Interviewer: The target is a DUF357 domain-containing protein from a Thermoprotei archaeon: MRPWGTDEERLSRYFNYVEKTIRNIVIKASNDLKAKIEKIIDNARRYYEDAKHYMNLRDYSTSYVCIAYCEGLLDALKLLNLVEVIEE

The starting nanobody, numbered sequentially along its chain, is: QVQLQESGGGLVQAGGSLRLSCAASGSTVSKYDMDWDRQAPGKQRELVATIFTNGNTFYADSVKGRFTISRDNAKNTVYLQMNSLKPEDTAVYYCNAEKMKGLDESIDYWGQGTQVTVSS

Predicted structure:
Amino acid sequence: MRPWGTDEERLSRYFNYVEKTIRNIVIKASNDLKAKIEKIIDNARRYYEDAKHYMNLRDYSTSYVCIAYCEGLLDALKLLNLVEVIEE
Amino acid sequence: QVQLQESGGGLVQAGGSLRLSCAASGSTVSKYDMDWDRQAPGKQRELVATIFTNGNTFYADSVKGRFTISRDNAKNTVYLQMNSLKPEDTAVYYCNAEKMKGLDESIDYWGQGTQVTVSS
């Protein structure tokens, strides 16, 4: 991780990474959990959009909180082996 | 596992143009976020431009409208077209390939750099 980036640079890298993760995420569960997982992913997508909104307002601290929360939701699903992210 | 080799640097008059090339081997450039960074004497290294895996780009404010990053997958090469060059653009330019593994983790590969000198 480079130490010399601006907030805008770092957030842009985070947005690209998270967008790619969401785009390539595949739900592994095929039962009644699938709908709940879809809601969690949908919530993560909303926080991703919020993060972009706050970066555009130059509210970088709020933008970081939103993108970190978004990643946390996605990471939890990966740790539970409920989703996988397909490499393009 | 990825090797990067920059080329195209040199001496140019202010207002002139240069195109830098970053040739990759060992993997394909389309799998990485590809960056151009620069470092002038006595200054910190700074990001100049990025082309992400999805094709979106990012530019530092100091170069917006003058520099264009592009990718040629067939040649496994990334370019930086530098127009309207200023003496302030004088620096060593480095190519970087980054693959993020999480928000706080990545794998990075760096080239050795190519010198750009802009005379007034």
């Amino acid at each position: 991780m480079r130490p010399w980036g601006t907030d805008e640079e770092r957030l842009s890298r985070y947005f690209n990474y998270v967008e790619k993760t969401i785009r390539n995420i595949v739900i592994k569960a095929s039962n009644d959990l699938k709908a709940k997982i879809e809601k969690i992913i949908d919530n993560a997508r909303r926080y991703y959009e919020d993060a972009k909104h706050y970066m555009n307002l130059r509210d970088y601290s709020t933008s970081y909180v939103c993108i970190a929360y978004c990643e946390g939701l996605l990471d939890a699903l990966k740790l539970l082996n409920l989703v996988e992210v397909i490499e393009e | 596992q990825v090797q990067l080799q920059e080329s195209g640097g040199g001496l140019v008059q202010a207002g002139g143009s240069l195109r830098l090339s970053c040739a990759a081997s060992g993997s394909t450039v389309s799998k990485y976020d590809m960056d151009w960074d620069r470092q002038a004497p006595g200054k910190q290294r700074e990001l100049v431009a990025t082309i992400f895996t999805n094709g979106n780009t990012f530019y530092a404010d100091s170069v917006k409208g003058r520099f264009t990053i592009s990718r040629d997958n067939a040649k496994n090469t990334v370019y930086l077209q530098m127009n309207s060059l200023k003496p302030e653009d004088t620096a060593v330019y480095y190519c970087n390939a980054e693959k993020m593994k999480g928000l706080d983790e990545s794998i990075d590969y760096w080239g050795q750099g190519t010198q750009v000198t802009v005379s007034s």

Designer: All structures and binding effects here are computed estimates that only experiments could confirm.

Interviewer: The first trial is D108N in the binder's CDR3, where the aspartate grazes target M1. Does it sacrifice predicted binding strength?

Designer: No, strength is about preserved. N108 makes no steady contact, and binder K99 loses its salt bridge to target E87. Neither contact seems essential, and the parent sequence stays.

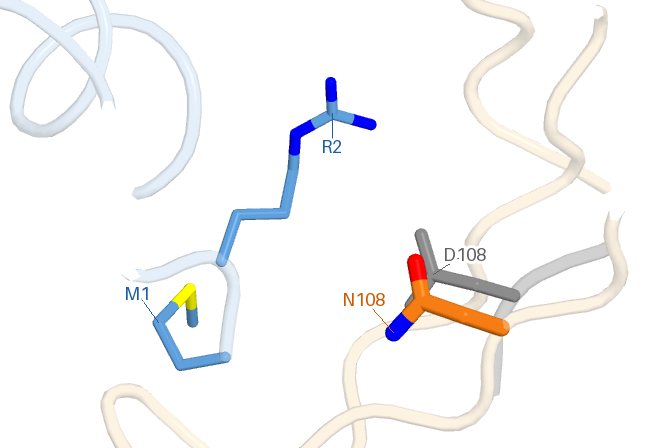
D108N near target M1 and R2, with the old side chain gray, the new one orange and target residues blue. Each close-up shows one of several predicted models, with close polar atoms joined by dashes; the description keeps to bonds found in a majority of the models.

Interviewer: CDR3's L103 packs against target Y14, Y17, I67 and E71, with a backbone hydrogen bond to Y14. Does L103R disrupt the modelled association?

Designer: Yes, it does, so leucine stays. No reliable pose emerges, but a long, charged side chain probably suits this largely hydrophobic patch poorly.

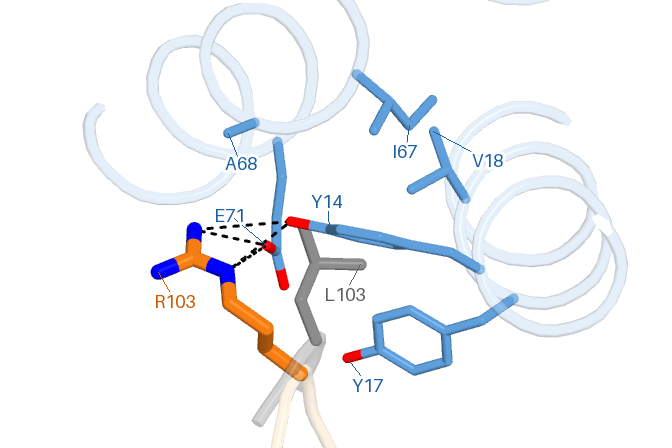
L103R with target Y14, Y17, I67 and E71.

Interviewer: Also in CDR3, K101 hydrogen-bonds through its backbone to target Y17, while D104 has no steady contact. Does K101L/D104Q weaken predicted binding?

Designer: No, it strengthens it, and this becomes the parent sequence. L101 keeps the backbone bond and Q104 brushes target M1. Those contacts explain little, and neither substitution can take sole credit.

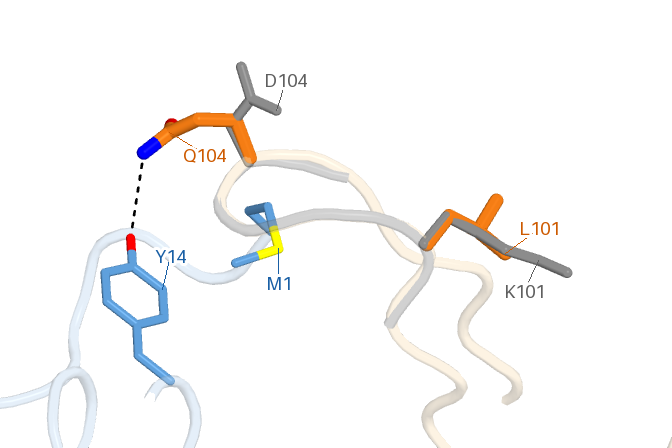
K101L/D104Q with target M1 and Y14.

Interviewer: L101E/L103F alters both that backbone-bonded residue and the leucine on the target's Y14 patch. Does it sacrifice computed strength?

Designer: Yes, and it is dropped. E101 keeps the bond to target Y17. F103 adds target V18 to its packing but loses the backbone bond to Y14. The ring may fit awkwardly, though the new charge could also contribute.

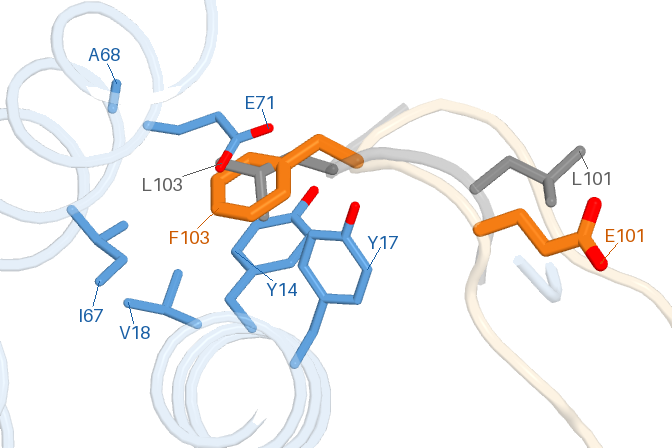
L101E/L103F with target Y14, Y17, V18, I67 and E71.

Interviewer: CDR3's M100 lies against target R13, Y14 and Y17, and G102 skims target Y17 and E71. Does M100W/G102V disrupt association?

Designer: Yes, severely in the prediction, and it is discarded. There is no trustworthy pose. Added bulk or the loss of glycine's flexibility might keep the loop from settling.

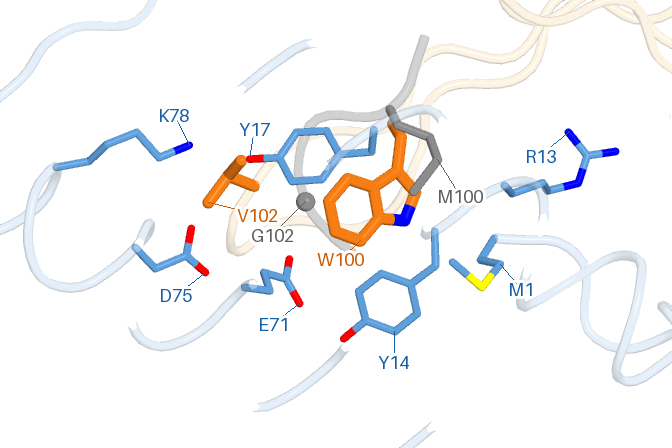
M100W/G102V with target R13, Y14, Y17 and E71.

Interviewer: In CDR2, F52 rests on the target helix at S12, R13 and N16. Does F52L weaken binding?

Designer: No, predicted binding strengthens, and the parent sequence takes it. L52 keeps target S12 and R13. Binder D33 now packs against target R13 and binder T53 hydrogen-bonds to target K20, though framework W110 leaves target W4. The smaller side chain may let its neighbours settle closer.

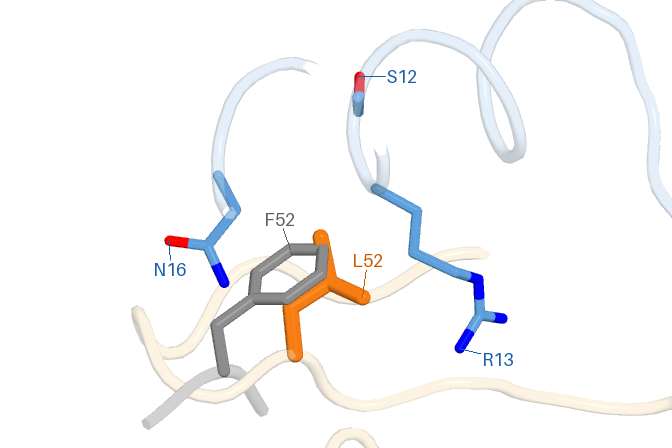
F52L with target S12, R13 and N16.

Interviewer: CDR1's D35 forms salt bridges with target R2 and R13 but sits near the like-charged target E9. Does D35N sacrifice strength?

Designer: No, computed strength is roughly preserved, and the parent sequence stands. N35 still packs on target R2 and hydrogen-bonds to R13. Relief from repulsion may offset the lost salt bridges, including one from binder D33.

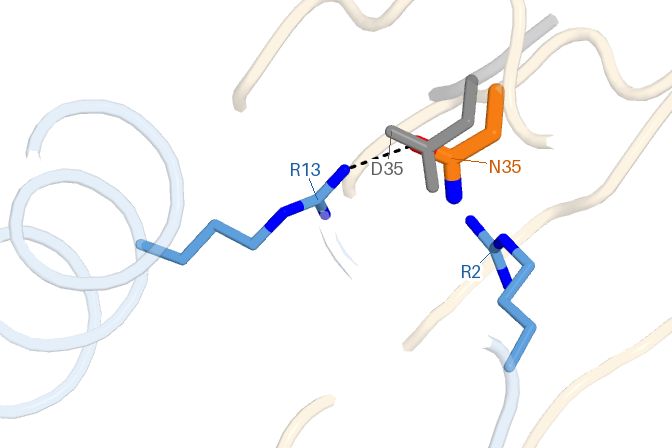
D35N with target R2 and R13.

Interviewer: CDR1's D33 packs against target R13 and pairs with its charge, while binder L52 covers target S12 and R13. Does D33P/L52W disrupt the predicted association?

Designer: Yes, badly, so it is rejected. No dependable pose remains. Proline removes a charge and constrains the backbone, while tryptophan may crowd the helix. Either could be responsible.

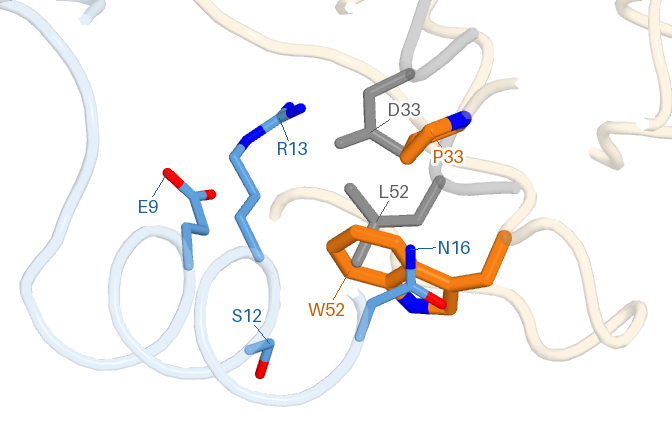
D33P/L52W with target E9, S12, R13 and N16.

Interviewer: L52V/F58Y changes that same leucine and CDR2's F58, which lies against target E8, E9 and S12. Does it weaken modelled binding?

Designer: Yes, and neither is kept. V52 packs only against target N16. Y58 gains a hydrogen bond to target S12 but leaves E8, and binder G102 loses a backbone bond to target Y17. Valine may be too short to replace leucine, though its effect isn't isolated.

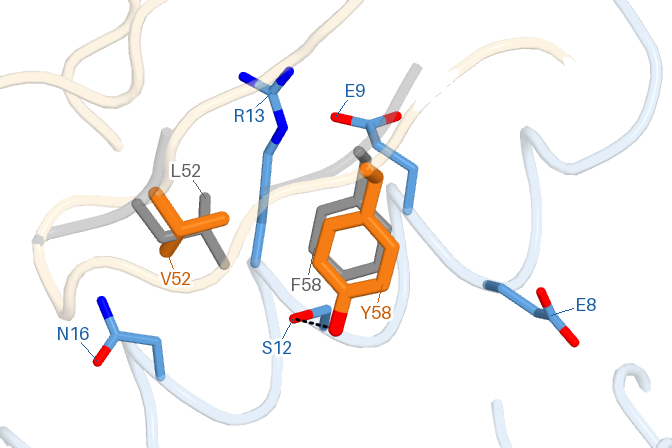
L52V/F58Y with target E8, E9, S12, R13 and N16.

Interviewer: CDR2's T50 hydrogen-bonds to target R13, and binder D108 now has no steady partner. Does T50D/D108N sacrifice strength?

Designer: No, predicted strength improves, giving a new parent sequence. D50 forms a salt bridge with target R13 as binder D33 loses its own, and packs against target E9 despite their like charges. N108 only grazes target R2. Since D108N alone changed little earlier, T50D is the likelier cause.

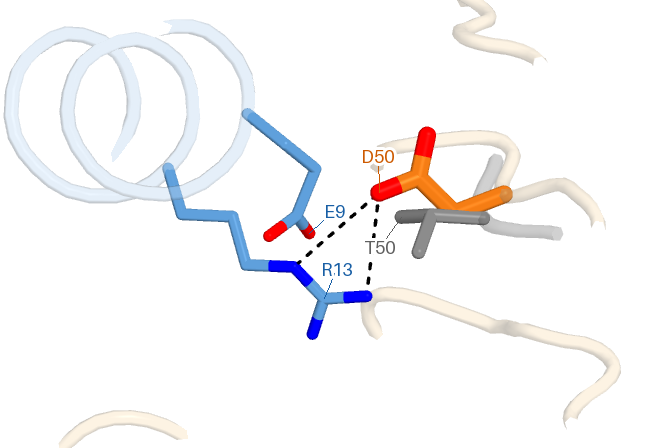
T50D with target E9 and R13.

Interviewer: In CDR3, K99 only brushes target E87, and L101 has its backbone bond to target Y17. Does K99R/L101R disrupt association?

Designer: Yes, the computed association suffers, and the pair is dropped. Yet R99 forms a salt bridge with target E87 and R101 keeps the backbone bond, so the contacts don't explain the loss.

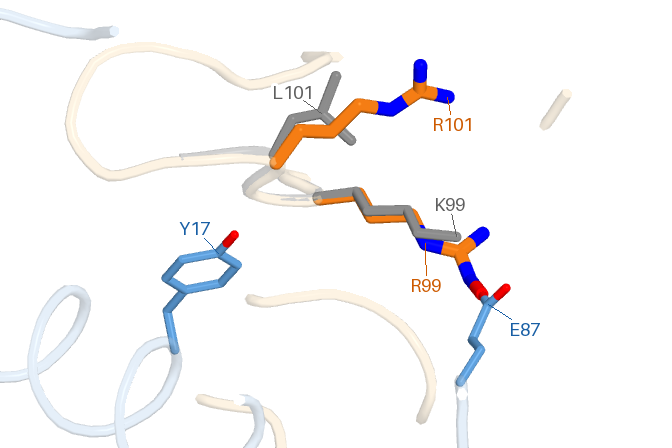
K99R/L101R with target Y17 and E87.

Interviewer: Binder L52 sits on target S12 and R13. Binder L103 now packs against target Y14, I67 and E71, with backbone bonds to Y14 and E71. Does L52I/L103I weaken predicted binding?

Designer: Yes, so both leucines stay. I52 trades target S12 for N16, while I103 keeps its contacts and adds target A68. Branching nearer the backbone may fit less well at either site.

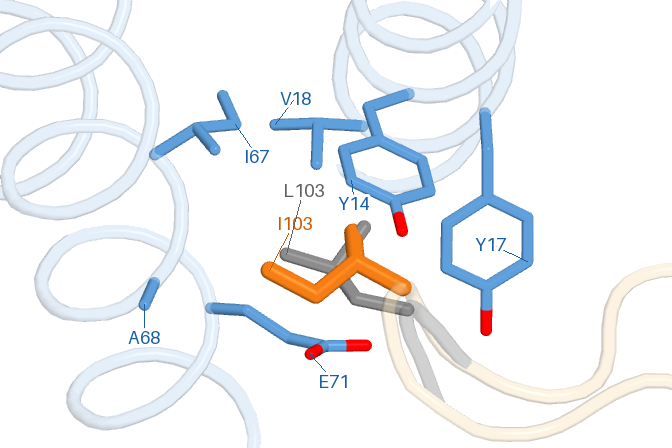
L103I with target Y14, I67, A68 and E71.

Interviewer: F58L/L103Q replaces the binder's ring on target E9 and S12, along with that CDR3 leucine. Does it sacrifice modelled strength?

Designer: Yes, heavily, and it is discarded. L58 touches target E8 and E9 but not S12. Q103 loses packing with target I67 and E71 and the backbone bond to Y14. Polar glutamine probably suits this patch poorly, though losing the ring may matter too.

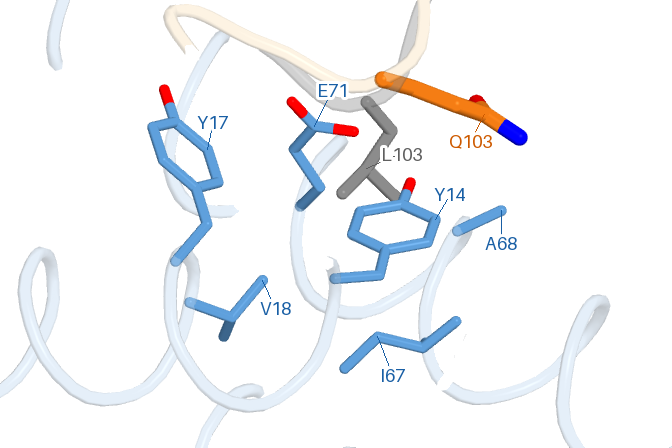
L103Q with target Y14, I67 and E71.

Interviewer: Does L103P alone, at that packed and backbone-bonded position, disrupt association?

Designer: Yes, the predicted loss is large, and leucine stays. P103 still touches target Y14 and E71 but loses I67 and both backbone bonds. Proline has no amide hydrogen to donate and restricts the loop's shape, which probably explains much of this.

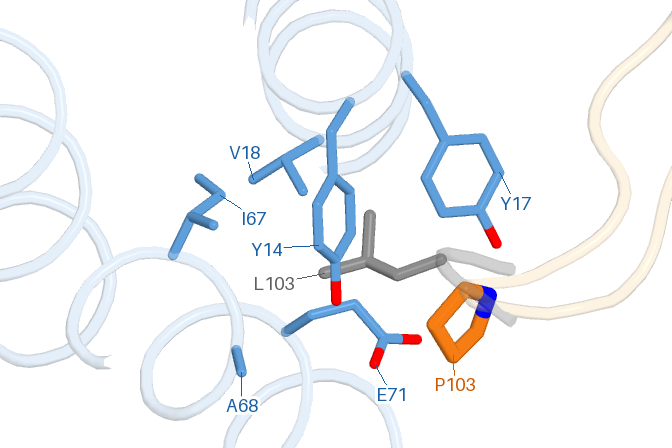
L103P with target Y14, I67 and E71.

Interviewer: CDR3's S106 has no steady target contact. Does S106Y weaken computed binding?

Designer: Yes, and it is dropped. Y106 finds no steady partner either, while binder L103 loses its backbone bond to target E71. The bulkier residue may shift the loop.

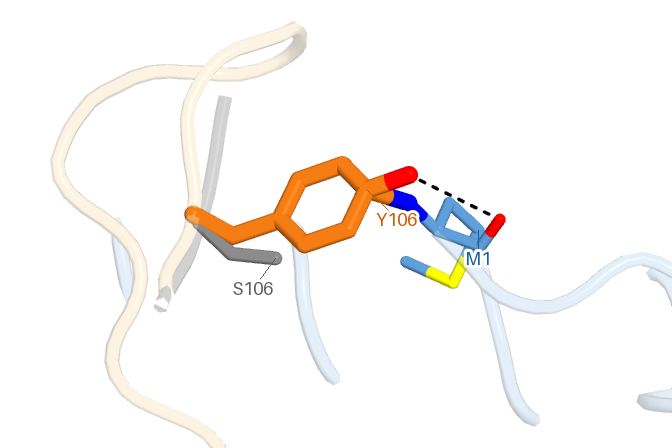
S106Y with target M1.

Interviewer: N54M/S106I changes that serine and CDR2's N54, which packs against and hydrogen-bonds to target N16. Does it sacrifice strength?

Designer: Yes, predicted strength falls sharply, so it is rejected. M54 spreads across target N16, E19 and K20 without the hydrogen bond. I106 skims target R10 and Y14, and binder L103 loses its backbone bond to Y14. The lost bonds may outweigh the added packing.

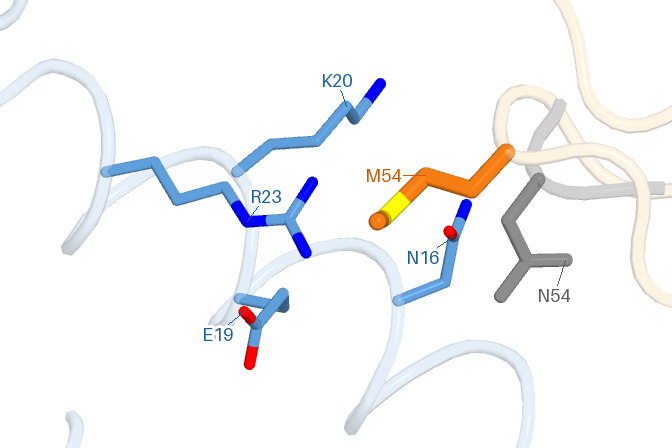
N54M with target N16, E19 and K20.

Interviewer: Binder D50 pairs with target R13, and binder N54 bonds to target N16. Does D50S/N54A disrupt the modelled association?

Designer: Yes, and the parent sequence stands. S50 keeps only a hydrogen bond to target R13, A54 hardly reaches N16, and binder T53 loses its bonds to target N16 and K20. Thinning this polar network is the likely cost.

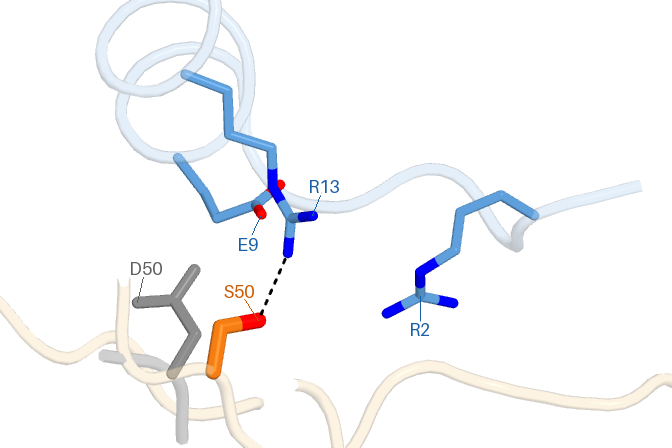
D50S with target R2, E9 and R13.

Interviewer: Binder M100 packs against target R13, Y14 and Y17, beside L101 with its backbone bond to Y17. Does M100H/L101R weaken binding?

Designer: No, predicted binding looks about unaffected, and the parent sequence stays. H100 keeps both target tyrosines but leaves R13, R101 keeps its bond, and binder L103 loses its backbone bond to target Y14. This hints that K99R caused the earlier K99R/L101R loss, without proving it.

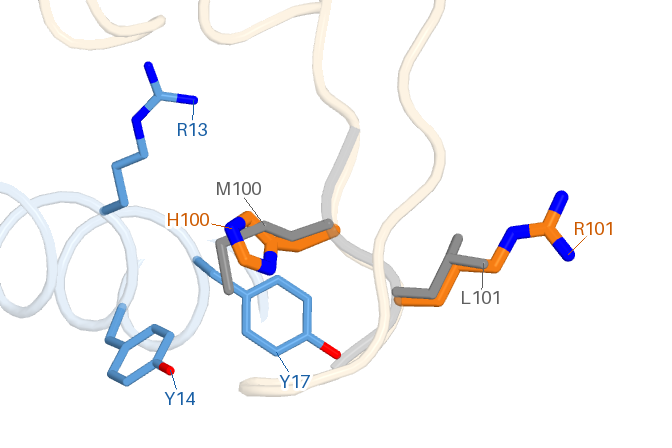
M100H/L101R with target R13, Y14 and Y17.

Interviewer: Which design comes out best overall?

Designer: The one carrying T50D/F52L/K101L/D104Q/D108N, with a confidently modelled interface and far better predicted binding than the start: QVQLQESGGGLVQAGGSLRLSCAASGSTVSKYDMDWDRQAPGKQRELVADILTNGNTFYADSVKGRFTISRDNAKNTVYLQMNSLKPEDTAVYYCNAEKMLGLQESINYWGQGTQVTVSS

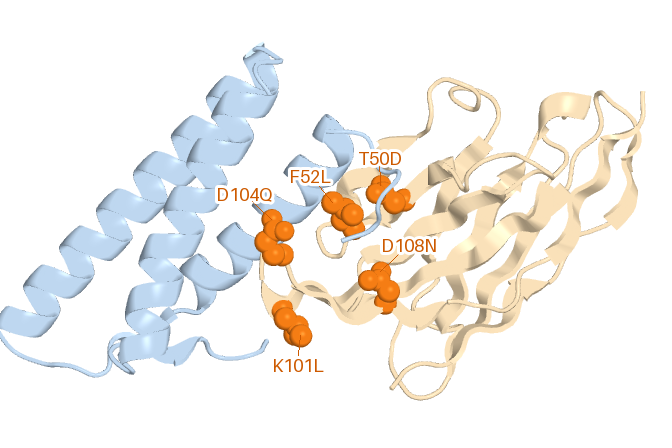
The final complex, with the target pale blue, the binder pale orange and side chains that differ from the start as orange spheres.

Interviewer: What does this target want from a binder?

Designer: The predictions favor acidic side chains around target R13, supplied by binder D35, D50 and E98, although asparagine is tolerated at 35. Along that helix, they favor leucine at binder 52 on target S12 and R13, phenylalanine at 58 on target E9 and S12, and polar T53 and N54 bonding to target N16, with T53 also reaching K20. Framework L47 covers target W4 and E9.

In CDR3, they favor methionine, or perhaps histidine, at 100 against target Y14 and Y17, and a backbone bond from 101 to Y17. Above all, they favor leucine at 103, packed against target Y14, I67 and E71 with its backbone free to hydrogen-bond.

They argue against proline or arginine at binder 103 and bulk at 106. More tentatively, since the substitutions came in pairs, they also disfavor other replacements for L52 or L103, enlarging 100 and 102 together, and removing the polar side chain at 54.